Q: The target is a SUKH-4 family immunity protein from Streptomycetaceae, possibly one domain of it, with this sequence: MPQTLGELIRHDADDLAACALPDAARSTLTWAGLPADLPLFFSADRPDAPPAGGVLADLRTHLRAAGSGIEEPVLDVLAGWTRIGTDGFCVIAVQCTGDERGLGSVWAVHPRTGSGRYVNSSVSAFLLSLELLVTSRAAMPGMDPLAAGAAVTALQSGLAEIDPDAFHKDSTWWNVIVDQMWHGLF

The starting design is a 69-residue minibinder: MLTKKEKRRLIVREFIQEVKEEFKDPDSLRIIVQVMRDVTIEIRKFDDEKGLKKFLKNLYYFIRRILRR

Modelled complex:
């Protein structure tokens, strides 16, 4: 439970009983929690200030309550997924229905189109990956450009070691984050 | 030795440095990050430096318009 992630938002096991979440995701949300606020990267939903549709809402319910305008066939695919937070641009959600191999995976879902960008194979992998990101970024101030490039390469290698699926496409969430670090956005 | 991917990255890095130097506040950074995420796939499609630089020049004016200078 690292100090570098700041406040961690945990959920009572009783509150999670109504969710469609896989057991591993439930365990992570109960015992470890997710960061309340990592600007530009992730903010966990707060039980005391819930998003539209409630905390840990069914994703279709959330998107309807938020007035998304997403077409019904797309919303039908997202029914049964669980919203866990936002990266400030997209809804971060856990896939809780559909193909067995994808159950428990984490996605960034565009709030206007409903299209998904893969993040991680599990909530625990997502949490470990966020921790590595924060730790690596904390070490970067003052590095010259060569050292900074090496640090981004090392971060990408560490993220892939945590979860190889995070880099299975150029368009995955972590691939874009690492690319933005390479470009110097953050 | 620079691959096409590496050359593209350097061009985009230079662009980002210039944009960040002009628009330093945190609210501007958030908008710039969003815009660059939206065009990530498009940027990766460029084969030539001239085309990419033209695209980024147009993107700069779009960013400047959104941020109202």
């Amino acid at each position: 439970m690292p100090q570098t992630l700041g406040e961690l938002i945990r959920h009572d096991a009783d509150d999670l009983a109504a969710c469609a979440l896989p057991d591993a995701a439930r365990s992570t949300l109960t015992w470890a929690g997710l960061p309340a606020d990592l600007p530009l990267f992730f903010s966990a939903d707060r039980p005391d200030a819930p998003p539209a549709g409630g905390v840990l809402a069914d994703l279709r319910t959330h998107l309807r309550a938020a007035g998304s305008g997403i077409e019904e066939p797309v919303l039908d695919v997202l029914a049964g997924w669980t919203r866990i937070g936002t990266d400030g641009f997209c809804v971060i959600a856990v896939q809780c229905t559909g193909d067995e191999r994808g159950l428990g995976s984490v996605w960034a879902v565009h709030p206007r189109t409903g299209s998904g960008r893969y993040v991680n194979s599990s909530v625990s992998a997502f949490l470990l990956s966020l921790e590595l990101l924060v730790t690596s970024r904390a070490a970067m101030p003052g590095m010259d450009p060569l050292a900074a490039g090496a640090a981004v390469t090392a971060l990408q290698s560490g993220l892939a070691e945590i979860d190889p699926d995070a880099f299975h496409k150029d368009s995955t969430w972590w691939n874009v984050i690492v690319d933005q670090m390479w470009h110097g956005l953050f | 030795m620079l691959t096409k991917k590496e050359k593209r990255r350097l061009i985009v890095r230079e662009f980002i440095q210039e944009v960040k130097e002009e628009f330093k506040d945190p609210d501007s950074l958030r908008i710039i990050v969003q815009v660059m995420r939206d065009v990530t796939i498009e940027i990766r499609k460029f084969d030539d430096e001239k085309g990419l630089k033209k695209f980024l020049k147009n993107l700069y004016y779009f960013i400047r318009r959104i941020l109202r200078r």

Where do they meet?

A: The site centers on a target helix carrying V176, D179, Q180, W182 and H183, along with loop residues including L40, D87, F89, D170 and L185. The binder's first helix lies against the target's W182 to L185, while its second runs from the L40 and F89 loops toward D170. All structures and outcomes here are model predictions, untested by experiment.

Q: What does R37E do, in the binder's second helix?

A: It is computed to be unfavorable. The arginine forms a salt bridge with target D87, hydrogen bonds to Q180 and the L40 backbone, and rests against F89 and V176. With glutamate, the binder's placement becomes uncertain. A shorter, negative side chain probably cannot replace those bonds and would repel D87. The starting design remains the parent sequence.

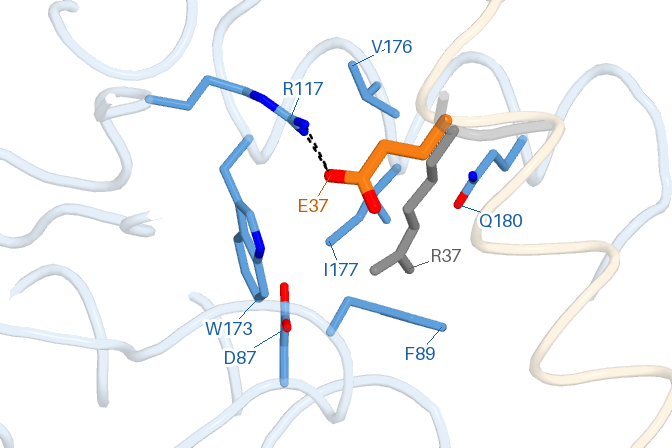
R37E near target D87, F89, V176 and Q180, with the old side chain gray, the new one orange and target residues blue. Each close-up shows one of several predicted models, with close polar atoms joined by dashes; the text follows the consensus of the predictions, so the two can differ.

Q: And R44E, further along that helix?

A: Predicted binding is about unchanged, so the mutation is not kept. Arginine pairs with target D179 and hydrogen bonds to the D170 backbone, whereas glutamate puts a like charge beside D170. The binder's K5 picks up a salt bridge with D170, which may offset the loss.

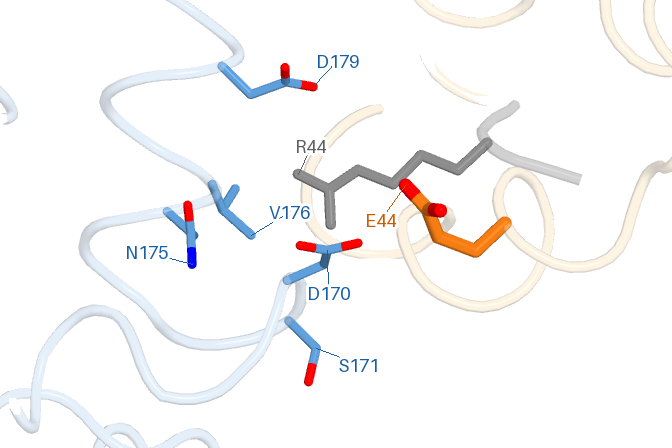
R44E with target D170, S171 and D179.

Q: What about Q34F and R44K together, both in the second helix?

A: This candidate ranks higher and becomes the parent sequence. Glutamine 34 touches only target F89, while phenylalanine spreads across L40, D87, G88 and F89. Lysine 44 stays against D170 but lacks the arginine's hydrogen bond and salt bridge. Broader aromatic packing is a plausible explanation, though neither mutation can be credited alone.

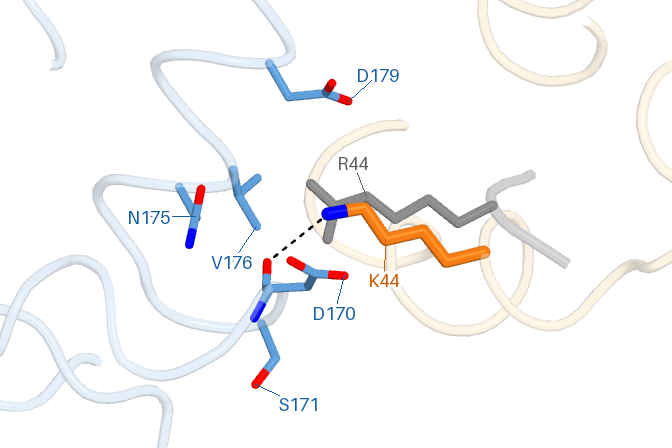
R44K beside target D170, V176 and D179.

Q: How does L29Y fare, near the start of the second helix?

A: Predicted binding is improved, and the tyrosine is carried forward. Leucine only grazes target L185. Tyrosine packs against both L40 and L185 and hydrogen bonds to the L185 backbone, so its longer reach and polar tip seem to suit this spot. Elsewhere, binder K20 loses its bond to that backbone, and K44 replaces R9 as the partner of target D179.

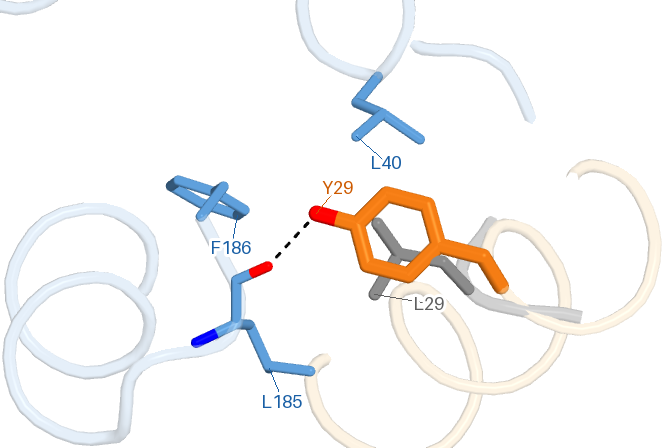
L29Y with target L40, L185 and F186.

Q: What happens with R9Q, in the first helix?

A: The candidate ranks lower and is set aside. Arginine lies against target W182, while glutamine hardly reaches W182 or H183. A long, positive side chain can sit well on a tryptophan ring, and a few new contacts elsewhere apparently do not make up for losing it.

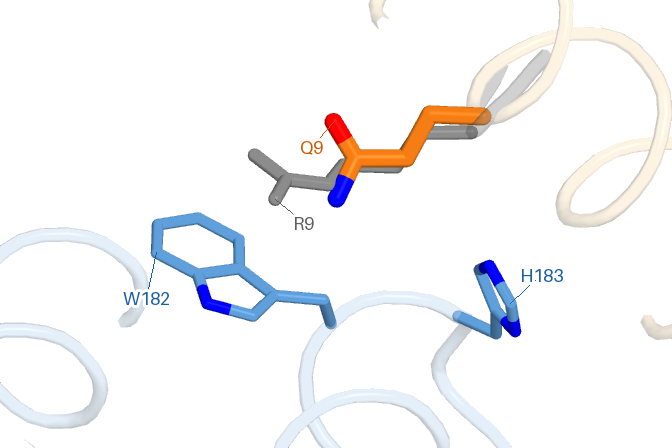
R9Q near target W182 and H183.

Q: And I41D, in the second helix?

A: That is computed to be favorable and joins the parent sequence. Isoleucine rests against target S171, whereas aspartate forms a salt bridge with R117. Binder D38 also gains a hydrogen bond to target H110. This polar edge of the site appears better served by a complementary charge than by a hydrophobic group.

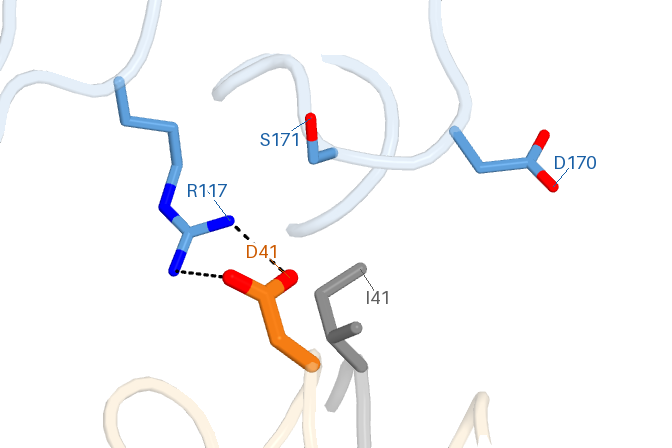
I41D with target R117, D170 and S171.

Q: What does the neighboring mutation T40G do?

A: It ranks about level with the parent sequence, which stays as it is. Threonine packs against target V176, and glycine keeps almost none of that contact. Binder R37 and D38 gain backbone hydrogen bonds with target R117, which may compensate, or the threonine may simply contribute little.

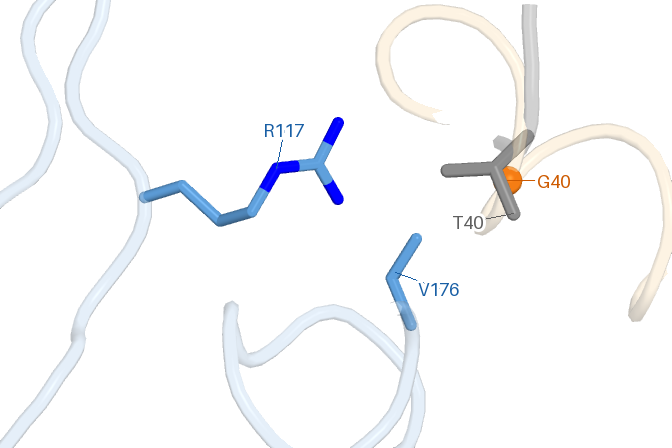
T40G near target R117 and V176.

Q: What about R30P, early in the second helix?

A: Predicted binding is reduced, so the arginine stays. It donates a hydrogen bond to the backbone of target G88, while proline only packs against L40. Proline also lacks a backbone NH and can disturb a helix, so the cost could come from either the missing bond or local strain.

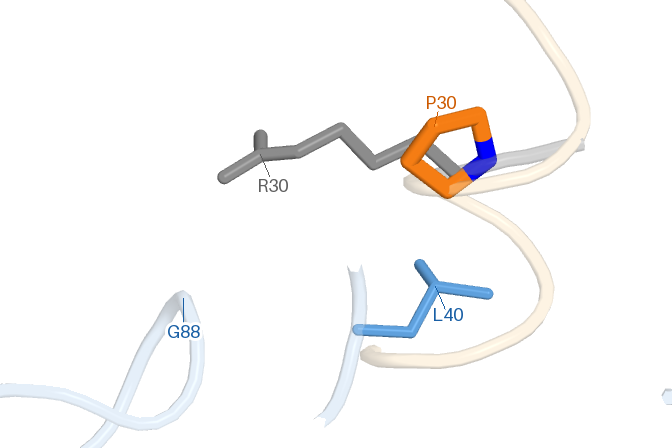
R30P with target L40 and G88.

Q: How does D38K fare, midway along that helix?

A: It ranks lower and is dropped. Aspartate hydrogen bonds to target H110, but lysine finds no stable partner. Binder R37 also loses its salt bridge with target D87, and R30 its bond to G88. A positive charge here may unsettle the neighboring contacts.

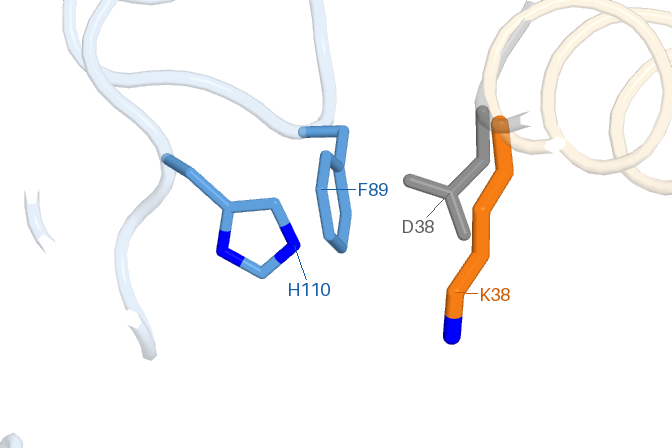
D38K near target F89 and H110.

Q: What does R9Q do now that the parent sequence carries D41?

A: Once again it is computed to be unfavorable and is not kept. The arginine's packing against target W182 disappears, and glutamine merely brushes D179 and H183. The same result in a second background supports a role for the W182 contact.

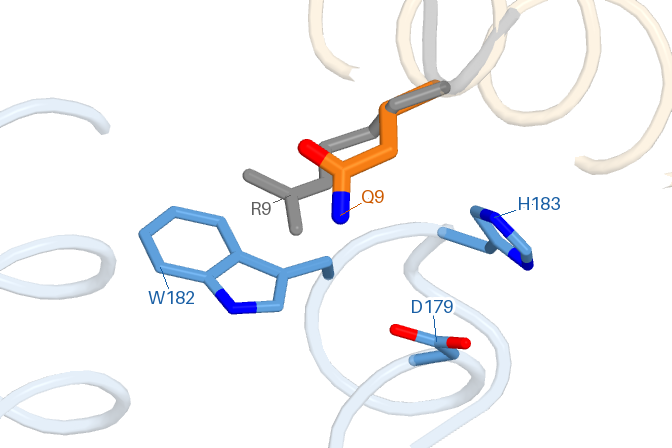
R9Q with target D179, W182 and H183.

Q: And T40N, in the second helix?

A: Predicted binding is improved, making this the new parent sequence. Asparagine keeps the threonine's contact with target V176 and also reaches D179, hydrogen bonding to it. Since glycine here makes little difference, the gain probably comes from the added polar contact. It arrives even though binder D38 loses its bond to target H110.

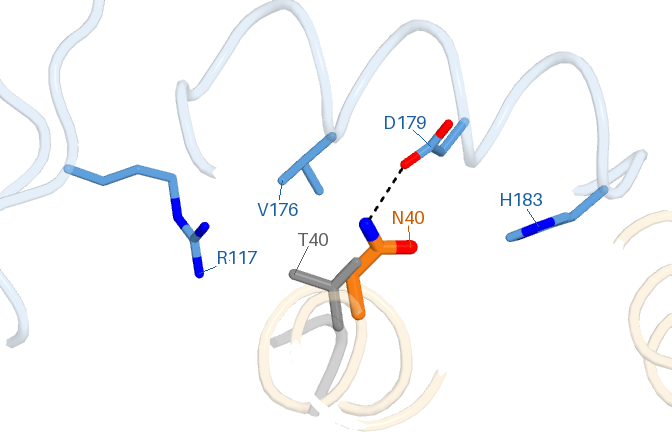
T40N with target V176, D179 and H183.

Q: What happens when V12A in the first helix is combined with R37P in the second?

A: The candidate ranks far lower and is discarded. In the parent sequence, V12 packs against target H183, and R37 ties together D87, Q180 and the L40 backbone. With both replaced, no reliable bound arrangement emerges. Losing the arginine and putting proline in mid-helix are likely causes, given R37E, but the share due to V12A is unknown.

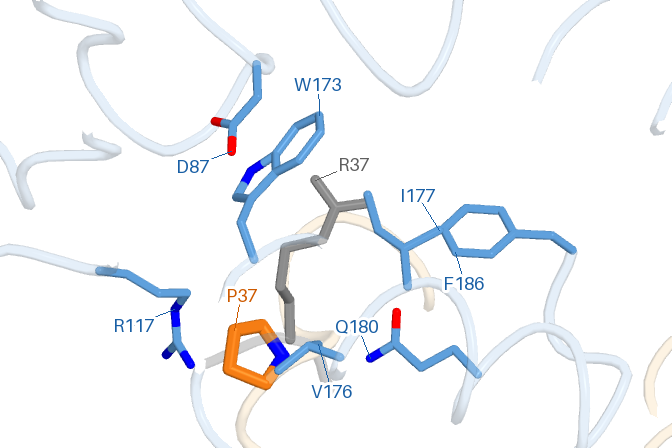
R37P near target D87, V176, I177 and Q180.

Q: What about I16K, in the first helix?

A: Predicted binding is reduced, and isoleucine is retained. It packs against target L185. Lysine still touches L185 and adds a hydrogen bond to the G184 backbone, but binder K20 loses its own bond there, and Y29 no longer packs against target L40 or L185. The charge seems to disrupt a hydrophobic cluster while merely taking over an existing bond.

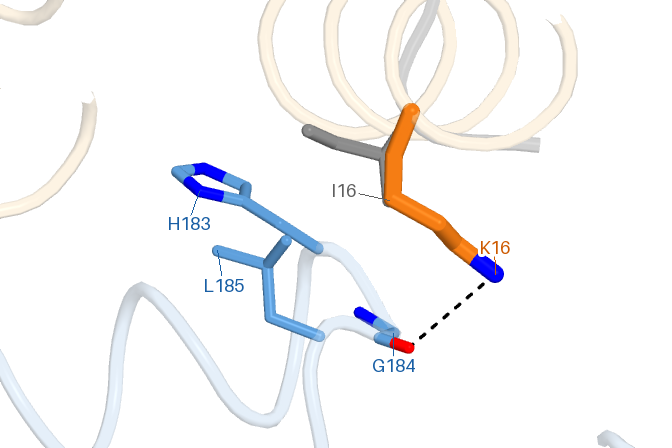
I16K with target H183, G184 and L185.

Q: How does R9E fare in that same helix?

A: It is computed to be unfavorable, so the parent sequence keeps R9. Glutamate hydrogen bonds to target H183 but gives up the packing on W182, and binder N40 loses its bond to target D179. As with glutamine, the shorter side chain appears to be a poor substitute on the tryptophan.

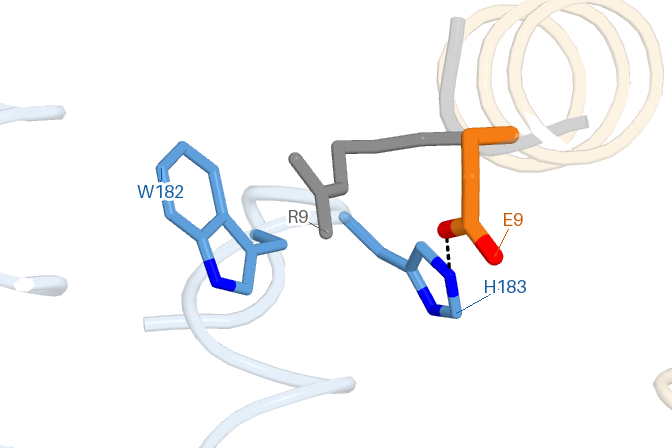
R9E near target W182 and H183.

Q: And D38E, in the second helix?

A: Predicted binding is essentially unchanged, and the mutation is not adopted. Aspartate now scarcely contacts target H110, while the longer glutamate restores the hydrogen bond. That bond therefore seems to be worth little, which suggests that lysine's cost here has more to do with its charge.

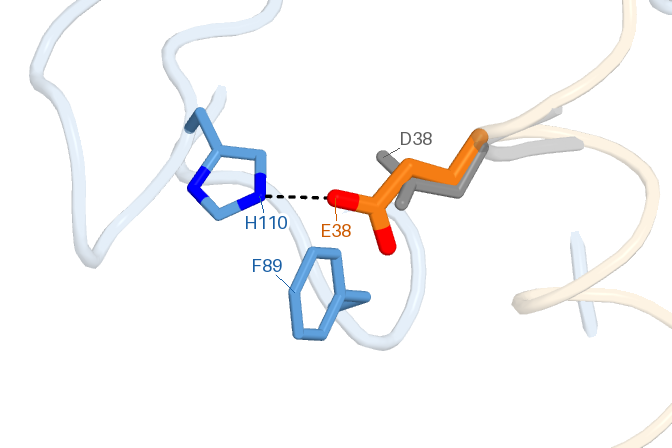
D38E with target F89 and H110.

Q: What does K7R do, early in the first helix?

A: It ranks about the same, so K7 stays. Neither side chain makes a lasting contact with the target, and the charge is preserved.

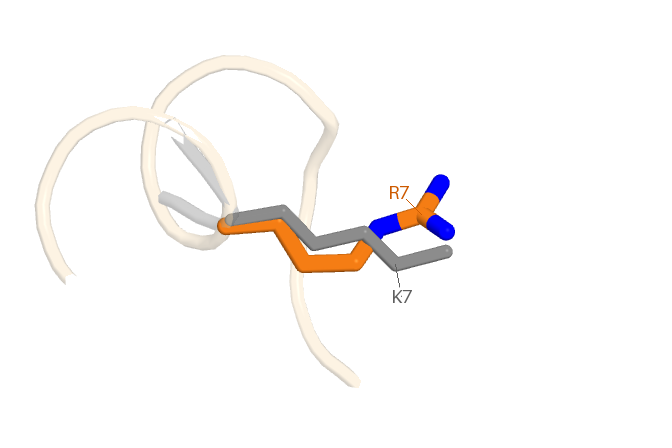
K7R, with no target residue close enough to be drawn.

Q: What about R69Q, at the binder's C-terminus?

A: The computed effect is neutral, and the parent sequence stands. Neither arginine nor glutamine engages the target from this loop position, which probably explains why removing the charge matters so little.

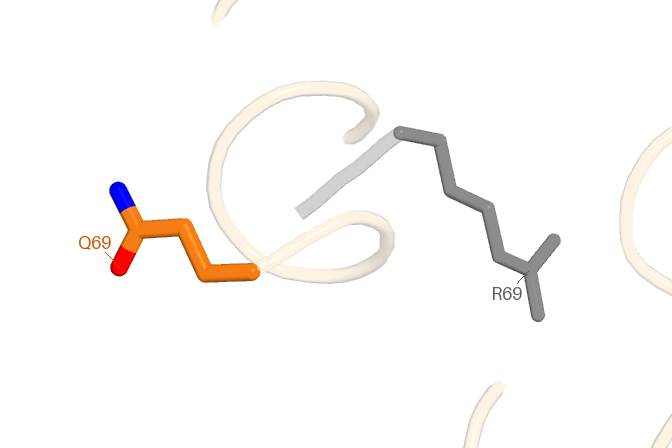
R69Q, with the old binder laid onto the new pose and no target residue near enough to show.

Q: Which design is best overall?

A: The one carrying L29Y, Q34F, T40N, I41D and R44K. It ranks far higher than the starting design, and its interface is predicted with confidence. Its sequence is: MLTKKEKRRLIVREFIQEVKEEFKDPDSYRIIVFVMRDVNDEIKKFDDEKGLKKFLKNLYYFIRRILRR

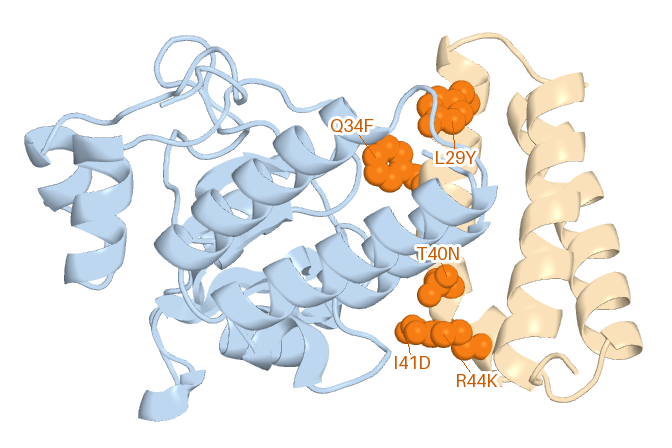
The whole final complex, with the target pale blue, the binder pale orange and the side chains that differ from the start as orange spheres.

Q: What does this target want from a binder?

A: The predictions favor arginine at binder position 37, reaching target D87, Q180 and the L40 backbone. Around the target's L40 and L185, they favor tyrosine at binder position 29 and a hydrophobic residue at 16. Phenylalanine at 34 covers the target's F89 loop, though its benefit is seen only together with K44. Arginine is preferred at 9, against target W182, and at 30, bonding to the G88 backbone.

Further along the second helix, the predictions favor matched polar groups: asparagine at 40 for target D179 and aspartate at 41 for target R117. Either acidic residue serves at 38, and positions 7, 44 and 69 appear tolerant. They disfavor replacing R37, shortening R9 to glutamine or glutamate, placing lysine at 16 or 38, and putting proline in the second helix. A new hydrogen bond is not expected to help if it costs the packing around it.